An isoleucine in a loop of the target, a TNase-like domain-containing protein from Alphaproteobacteria, lay against two helices of an 86-residue minibinder.

Target sequence: MQSRIEPTNKRNFFQKFLILLYFGFISINCVRANPITLEGLASAIDGDTIIINNYKIRLNGVSAPELSEEGGNEAKQAMQKILENKTIKCSLSGRKSYERYIGVCWIGAIDVGALIIMQGFARDCFRYSGGRYRALEPGPARYLPLPRYCLARTRRTN

Starting binder: MTEVERFFEEAVRDGATEEAFQAFFEKAIRYVKESGRYSEDRVRQVEESYRQFRDNPDWFRAKGGRMRVAIVRQLLDRILQILAAQ

Predicted starting complex, target first:
Amino acid sequence: MQSRIEPTNKRNFFQKFLILLYFGFISINCVRANPITLEGLASAIDGDTIIINNYKIRLNGVSAPELSEEGGNEAKQAMQKILENKTIKCSLSGRKSYERYIGVCWIGAIDVGALIIMQGFARDCFRYSGGRYRALEPGPARYLPLPRYCLARTRRTN
Amino acid sequence: MTEVERFFEEAVRDGATEEAFQAFFEKAIRYVKESGRYSEDRVRQVEESYRQFRDNPDWFRAKGGRMRVAIVRQLLDRILQILAAQ
């Protein structure tokens, strides 16, 4: 008729605490193990993609013409001019798209994506920017192609 | 409203000209330095933004004052983010 607290309960409880602390510690380290901030000289790959120290960075929320498209070479040249002889700091999301990291880049507090868009060589990609660059688009930039994945709503095929 | 935000609002009221925004940056840098509360890295980031504004007028000679306000607003938002600490 006597109930007895088993050492097993105390041992299991203590072991569960240790496991939680261990996983918590590992999880915290894993989450913080990849806060990538890159800084250095950069080169343009195209109007919305740059490279720093062999890291390819796709500018989040920016859509420039492909190099094979009309305006693509002009957009690349504009990005090269923006980047020329400047220290670029990028914050990477820790995600990759194909062979590229996704990020936002600055010259001081000046957003590189904002610069290429306001110069008329790229468009705001609303789906990924949330409209961050929309007010910076000059009128002529609206004639640049905008990929369907940048649209806020799904369009019908017909 | 922070002092840096107040300096921005003054520049907008002064016509949002290139000269008005130059004054904004000069006031912001002086405020940040004189407060003594910000790391050298944060001060350097604010100073670099002013150098880029000063040295690249073609970036900020947007058509009409509304676009100039929009780009400097984004700089302000980033400056406030830098100063607020992470």

That isoleucine, target I110, touched binder Q52 and F60 in helix 3 and L75 in helix 4. All structures and binding changes were computed, and none was measured experimentally. Each variant was made from, and compared with, the best design so far, called the incumbent.

The first variant combined D41E and E48R in helix 3, where D41 formed a salt bridge with target K89 and E48 lay against target I107 and G108. The pair was predicted to render the binder less potent and was dropped. The pose shifted, neither new residue held a steady contact, and binder M67 and I71 left target L136. Losing the salt bridge or reversing the charge at 48 could have contributed.

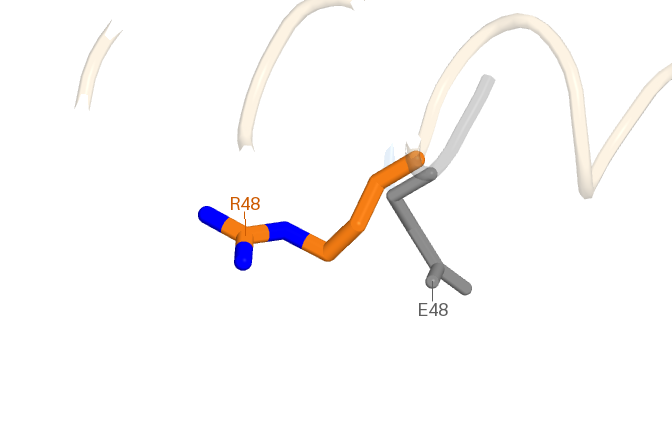
E48R, with the old binder laid onto the new pose and no target residue near enough to draw; close-ups show old side chains in gray, new ones in orange and target residues in blue. Each close-up shows one of several predicted models, with close polar atoms joined by dashes; a bond that most other predictions lack is treated as absent in the text.

F60L, M67K and A70T altered the ring on target I110, a loop methionine on target L136, and a helix 4 alanine grazing target A135 and L136. They yielded a binder expected to grip far less firmly than the incumbent. No reliable pose emerged. Reduced nonpolar contact was a plausible cause, though the mutations could not be separated.

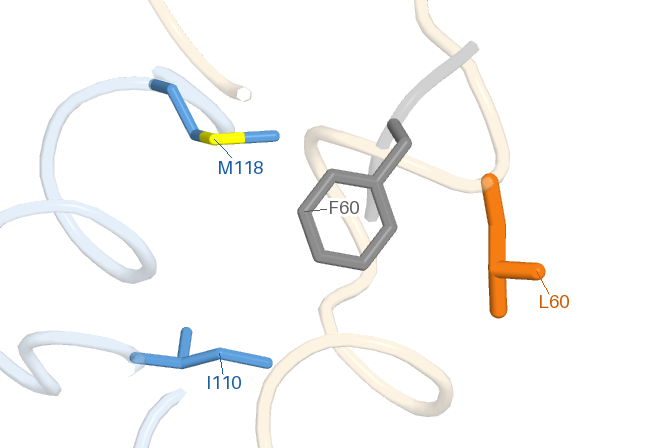
F60L near target I110 and M118, with the variant laid onto the earlier pose.

S49K, F53L and R78D came next. S49 hydrogen-bonded to the backbone of target A109, F53 brushed target I110, and R78, in helix 4, rested on target W106 and A109. In the model, the three left the binder much worse at binding, with its placement uncertain. Lysine may have crowded the target loop, or aspartate may have been repelled by nearby target D111.

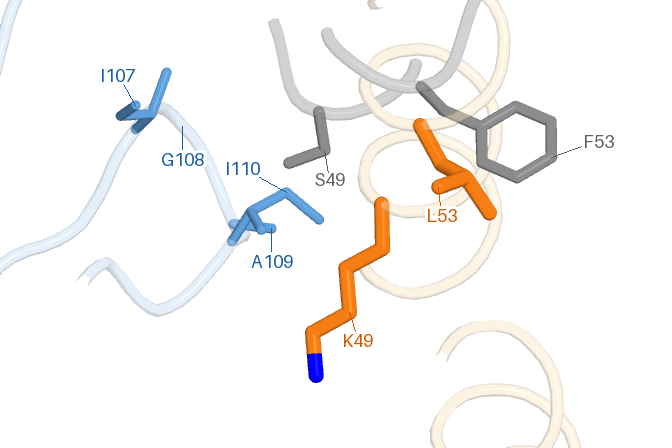
S49K and F53L beside target I107, G108, A109 and I110.

Q22L in helix 2 and R68N in a loop changed residues with no steady target contact, while the accompanying Q74F replaced a helix 4 glutamine hydrogen-bonded to the backbone of target R132. Together they were predicted to make the binder more potent, and this variant became the incumbent. L22 and N68 made no steady contact either, but F74 nestled against target D111, A114, R132, Y133 and L136. A ring covering this partly nonpolar patch probably outweighed the lost hydrogen bond, although Q74F was not tested alone.

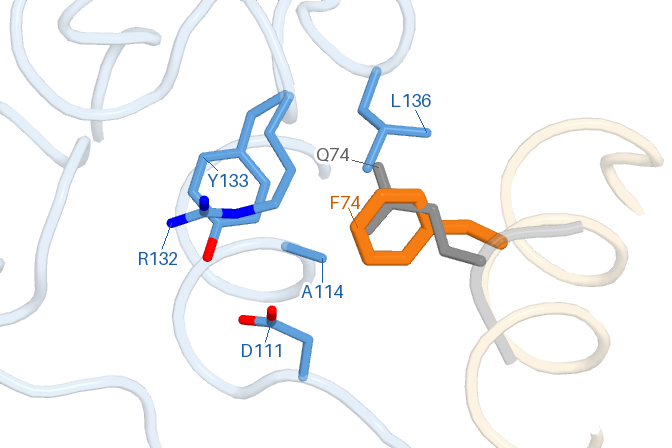
Q74F among target D111, A114, R132, Y133 and L136.

F60V, on its own, changed the phenylalanine resting on target I110. The resulting binder had a far weaker predicted grip and could not be placed with confidence. Valine presumably lacked the reach and surface of the ring, a reading consistent with the earlier variant containing F60L.

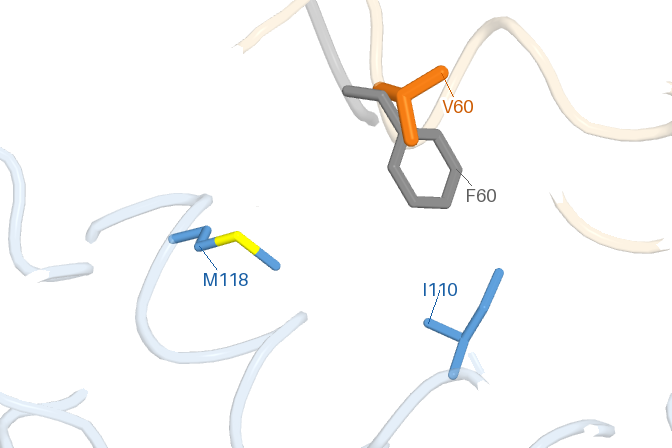
F60V near target I110 and M118.

Q45K, Q52R and R78Q were combined. Q45, in helix 3, touched target G108, Q52 lay across target K86, I107 and I110, and R78 met target W106 and A109. Modelled binding appeared much worse, and no dependable pose was found. Arginine at 52 may have brought unwelcome bulk and positive charge near target K86, but the other mutations could also have been responsible.

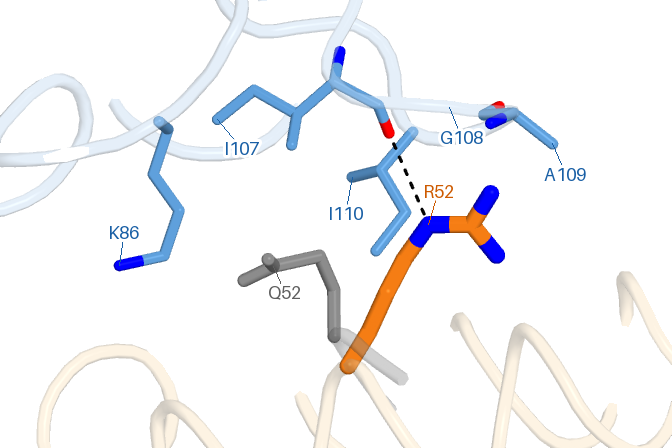
Q52R beside target K86, I107, G108, A109 and I110.

R78M alone replaced the arginine lying on target W106 and A109. It was predicted to render the binder far less potent. M78 only skimmed those residues and target D111 and R132, while binder F60 lost target I110 and binder L75 lost target A109. Arginine's long, charged side chain may have helped to seat helix 4 near acidic D111, though no salt bridge was seen.

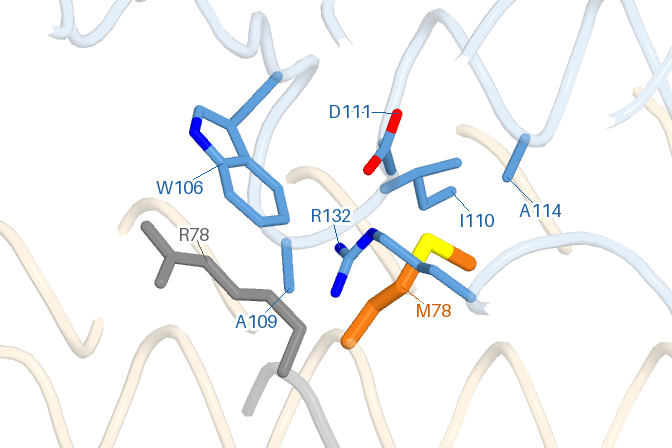
R78M with target W106, A109, I110, D111, A114 and R132.

A70S and R78K changed the alanine that grazed target L136 and the same arginine on target W106 and A109. They gave a binder computed to hold the target much less firmly, in no well-defined pose. Lysine kept the charge, so arginine's flat guanidinium group may have mattered, unless the polar serine was the cause.

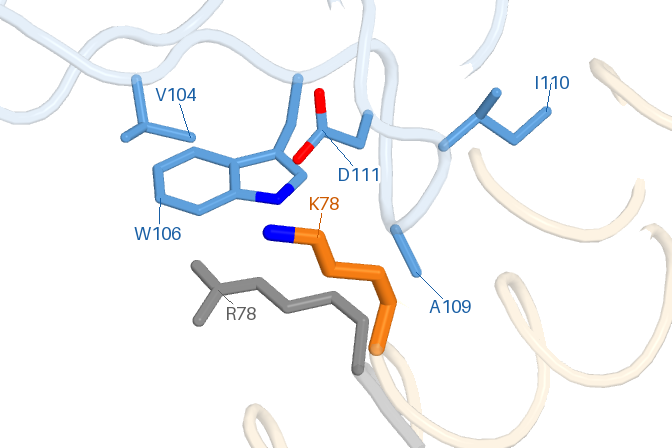
R78K near target V104, W106, A109, I110 and D111, with the variant laid onto the earlier pose.

E48T, F60R and F74I altered the glutamate on target I107 and G108, the ring on target I110, and the ring in the patch around target Y133. In the model, they left the binder far worse at binding, and its position was unresolved. Removing both rings and putting a charge beside I110 probably cost hydrophobic packing, though no single mutation could be blamed.

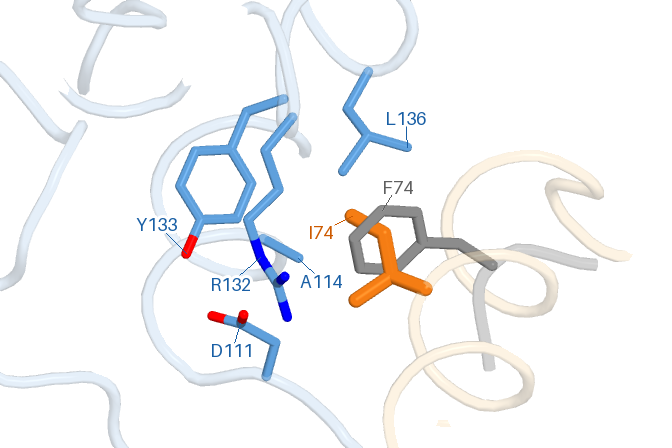
F74I among target D111, A114, R132, Y133 and L136.

Q45Y and I71L replaced the glutamine on target G108 and the helix 4 isoleucine on target M118 and L136. The pair was expected to make the binder much less potent than the incumbent. Y45 met target A109 and L71 kept its predecessor's partners. Binder W59 gained target I107 and I110, while the salt bridge from binder D41 disappeared. These mixed changes did not explain so large a decline.

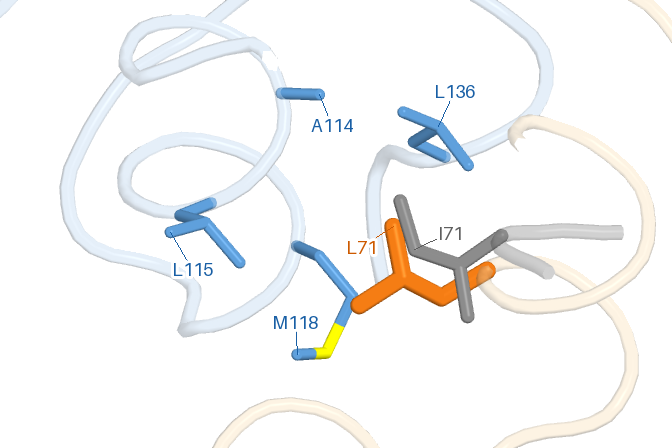
I71L with target A114, L115, M118 and L136.

W59T changed the helix 3 tryptophan that lay on target K86 and L115. It produced a binder with a far looser predicted grip and no trustworthy pose. A small polar side chain probably could not replace the broad indole against leucine and the hydrocarbon stem of lysine.

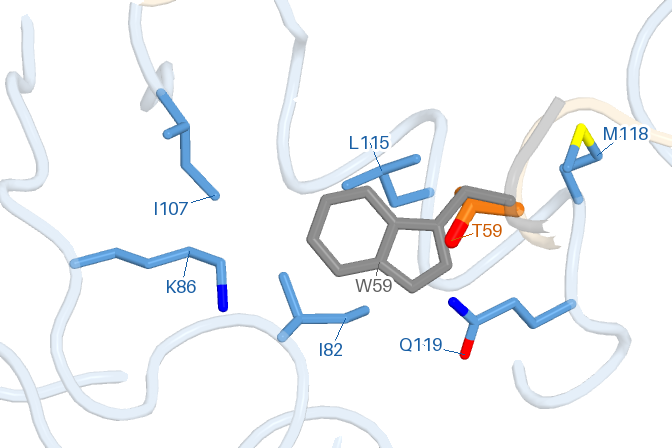
W59T near target I82, K86, I107, L115, M118 and Q119, with the variant laid onto the earlier pose.

Q52S shortened the glutamine lying across target K86, I107 and I110. In the model, it left the binder better at binding, and it was carried forward. S52 hydrogen-bonded to the backbone of target A109, as binder S49 had done before. Binder W59 gained target I107 and I110 and binder I71 gained I110, although the D41 salt bridge was lost. The small serine probably let the target loop settle against these nonpolar residues, which would also fit the result for the variant containing Q52R.

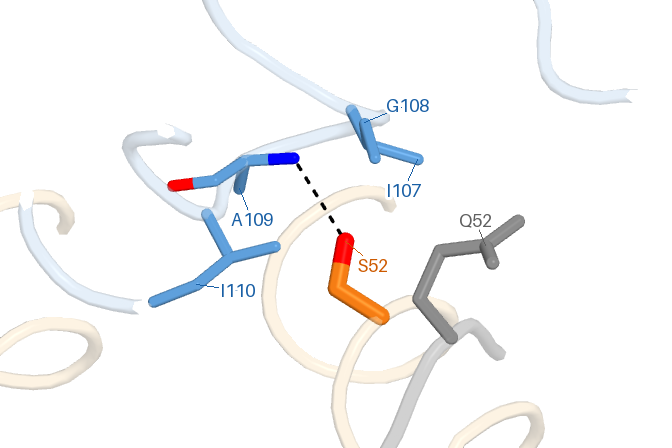
Q52S beside target I107, G108, A109 and I110, with the old binder laid onto the new pose.

W59I replaced the tryptophan, which now spanned target K86, I107, I110 and L115. It was predicted to render the binder far less potent. I59 made only glancing contact with target I110, L115 and M118, and binder I71 and L75 lost I110. Together with W59T, this suggested that the position needed the indole's size and shape as well as nonpolar character.

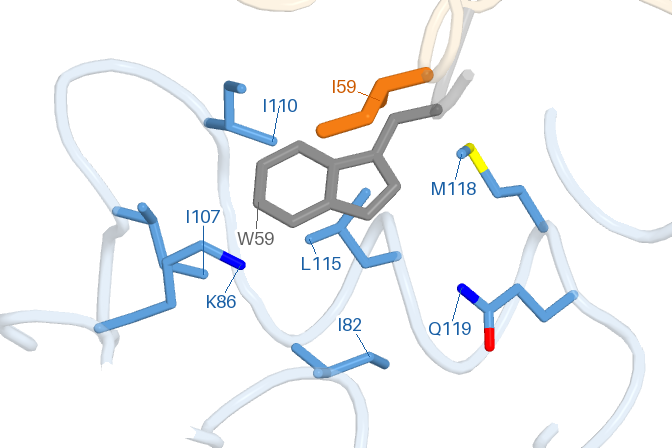
W59I with target I82, K86, I107, I110, L115, M118 and Q119.

L75W enlarged the helix 4 leucine that touched target A109 and I110. It yielded a binder expected to grip much less firmly. W75 kept both partners, but binder S52 lost its backbone hydrogen bond and binder E48 left target G108. The larger side chain may have wedged the target loop away from helix 3.

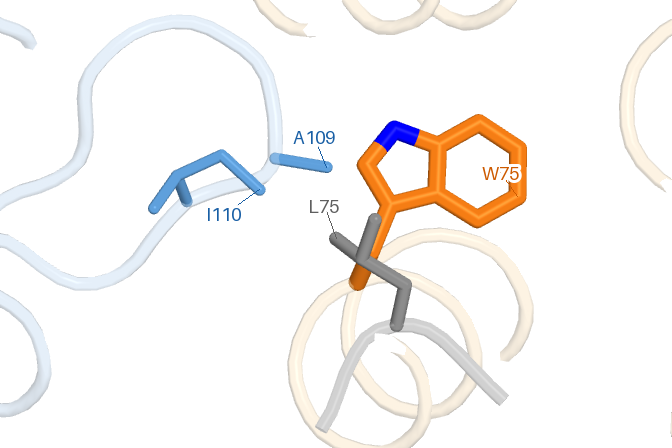
L75W beside target A109 and I110.

E48D and R78L changed the glutamate on target G108 and the arginine, by now in only light contact with target W106 and A109. Modelled binding appeared far worse, with no convincing pose. The result matched every other replacement of R78, although such faint contacts did not explain its size and E48D may have contributed.

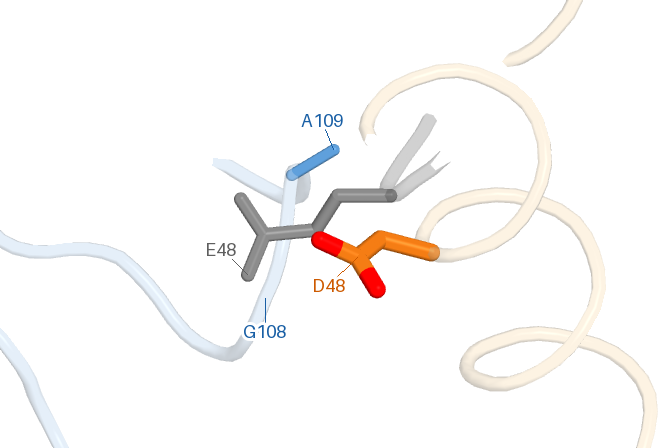
E48D near target G108 and A109.

S49V and P57L, both in helix 3, replaced a serine that now only brushed target A109 and a proline with no steady target contact. They were predicted to make the binder more potent and were retained. V49 packed against target A109, whereas L57 made no steady contact. Binder S52 and N56 gained target I110 as binder I71 and L75 lost it. Compact valine may have suited the alanine, or removing proline may have altered the helix favorably; the two effects were not separated.

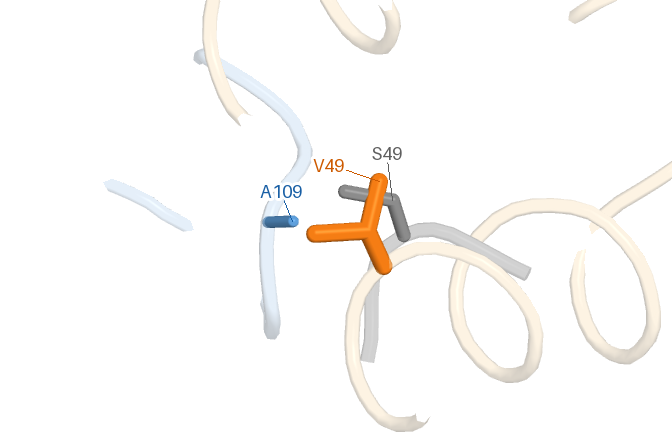
S49V beside target A109.

This variant was the best overall, carrying Q22L, S49V, Q52S, P57L, R68N and Q74F. It had a confidently modelled interface and was predicted to bind far better than the starting design.

Final binder: MTEVERFFEEAVRDGATEEAFLAFFEKAIRYVKESGRYSEDRVRQVEEVYRSFRDNLDWFRAKGGRMNVAIVRFLLDRILQILAAQ

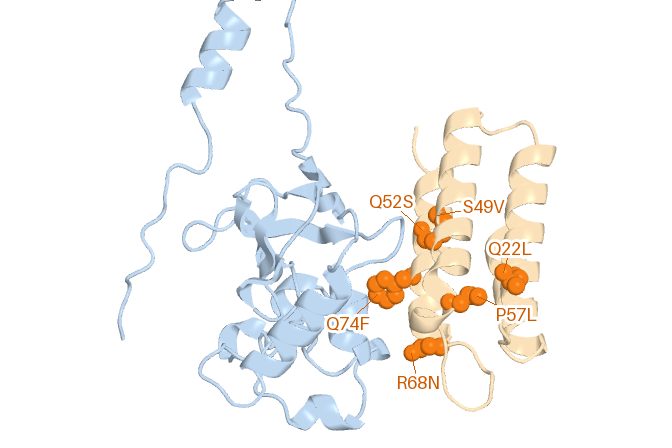
The final complex, with the target in pale blue, the binder in pale orange and side chains that differ from the start as orange spheres.

Overall, the predictions favored a largely nonpolar binder surface fitted around the target's I107–I110 loop and neighboring helices. They favored tryptophan at binder position 59 across target K86, I107, I110 and L115, phenylalanine at 60 on target I110, and a small serine at 52 hydrogen-bonded to the target A109 backbone. On evidence from combined mutations only, they also favored valine at 49 on target A109, isoleucine at 71 on target M118 and L136, and phenylalanine at 74 against target A114, R132, Y133 and L136. Leucine at 75 and arginine at 78 were best kept, despite the arginine's slight final contact. The predictions argued against shrinking the rings at 59 and 60, enlarging position 75 and, less certainly, adding long, positively charged side chains at 48, 49 or 52 beside the target loop.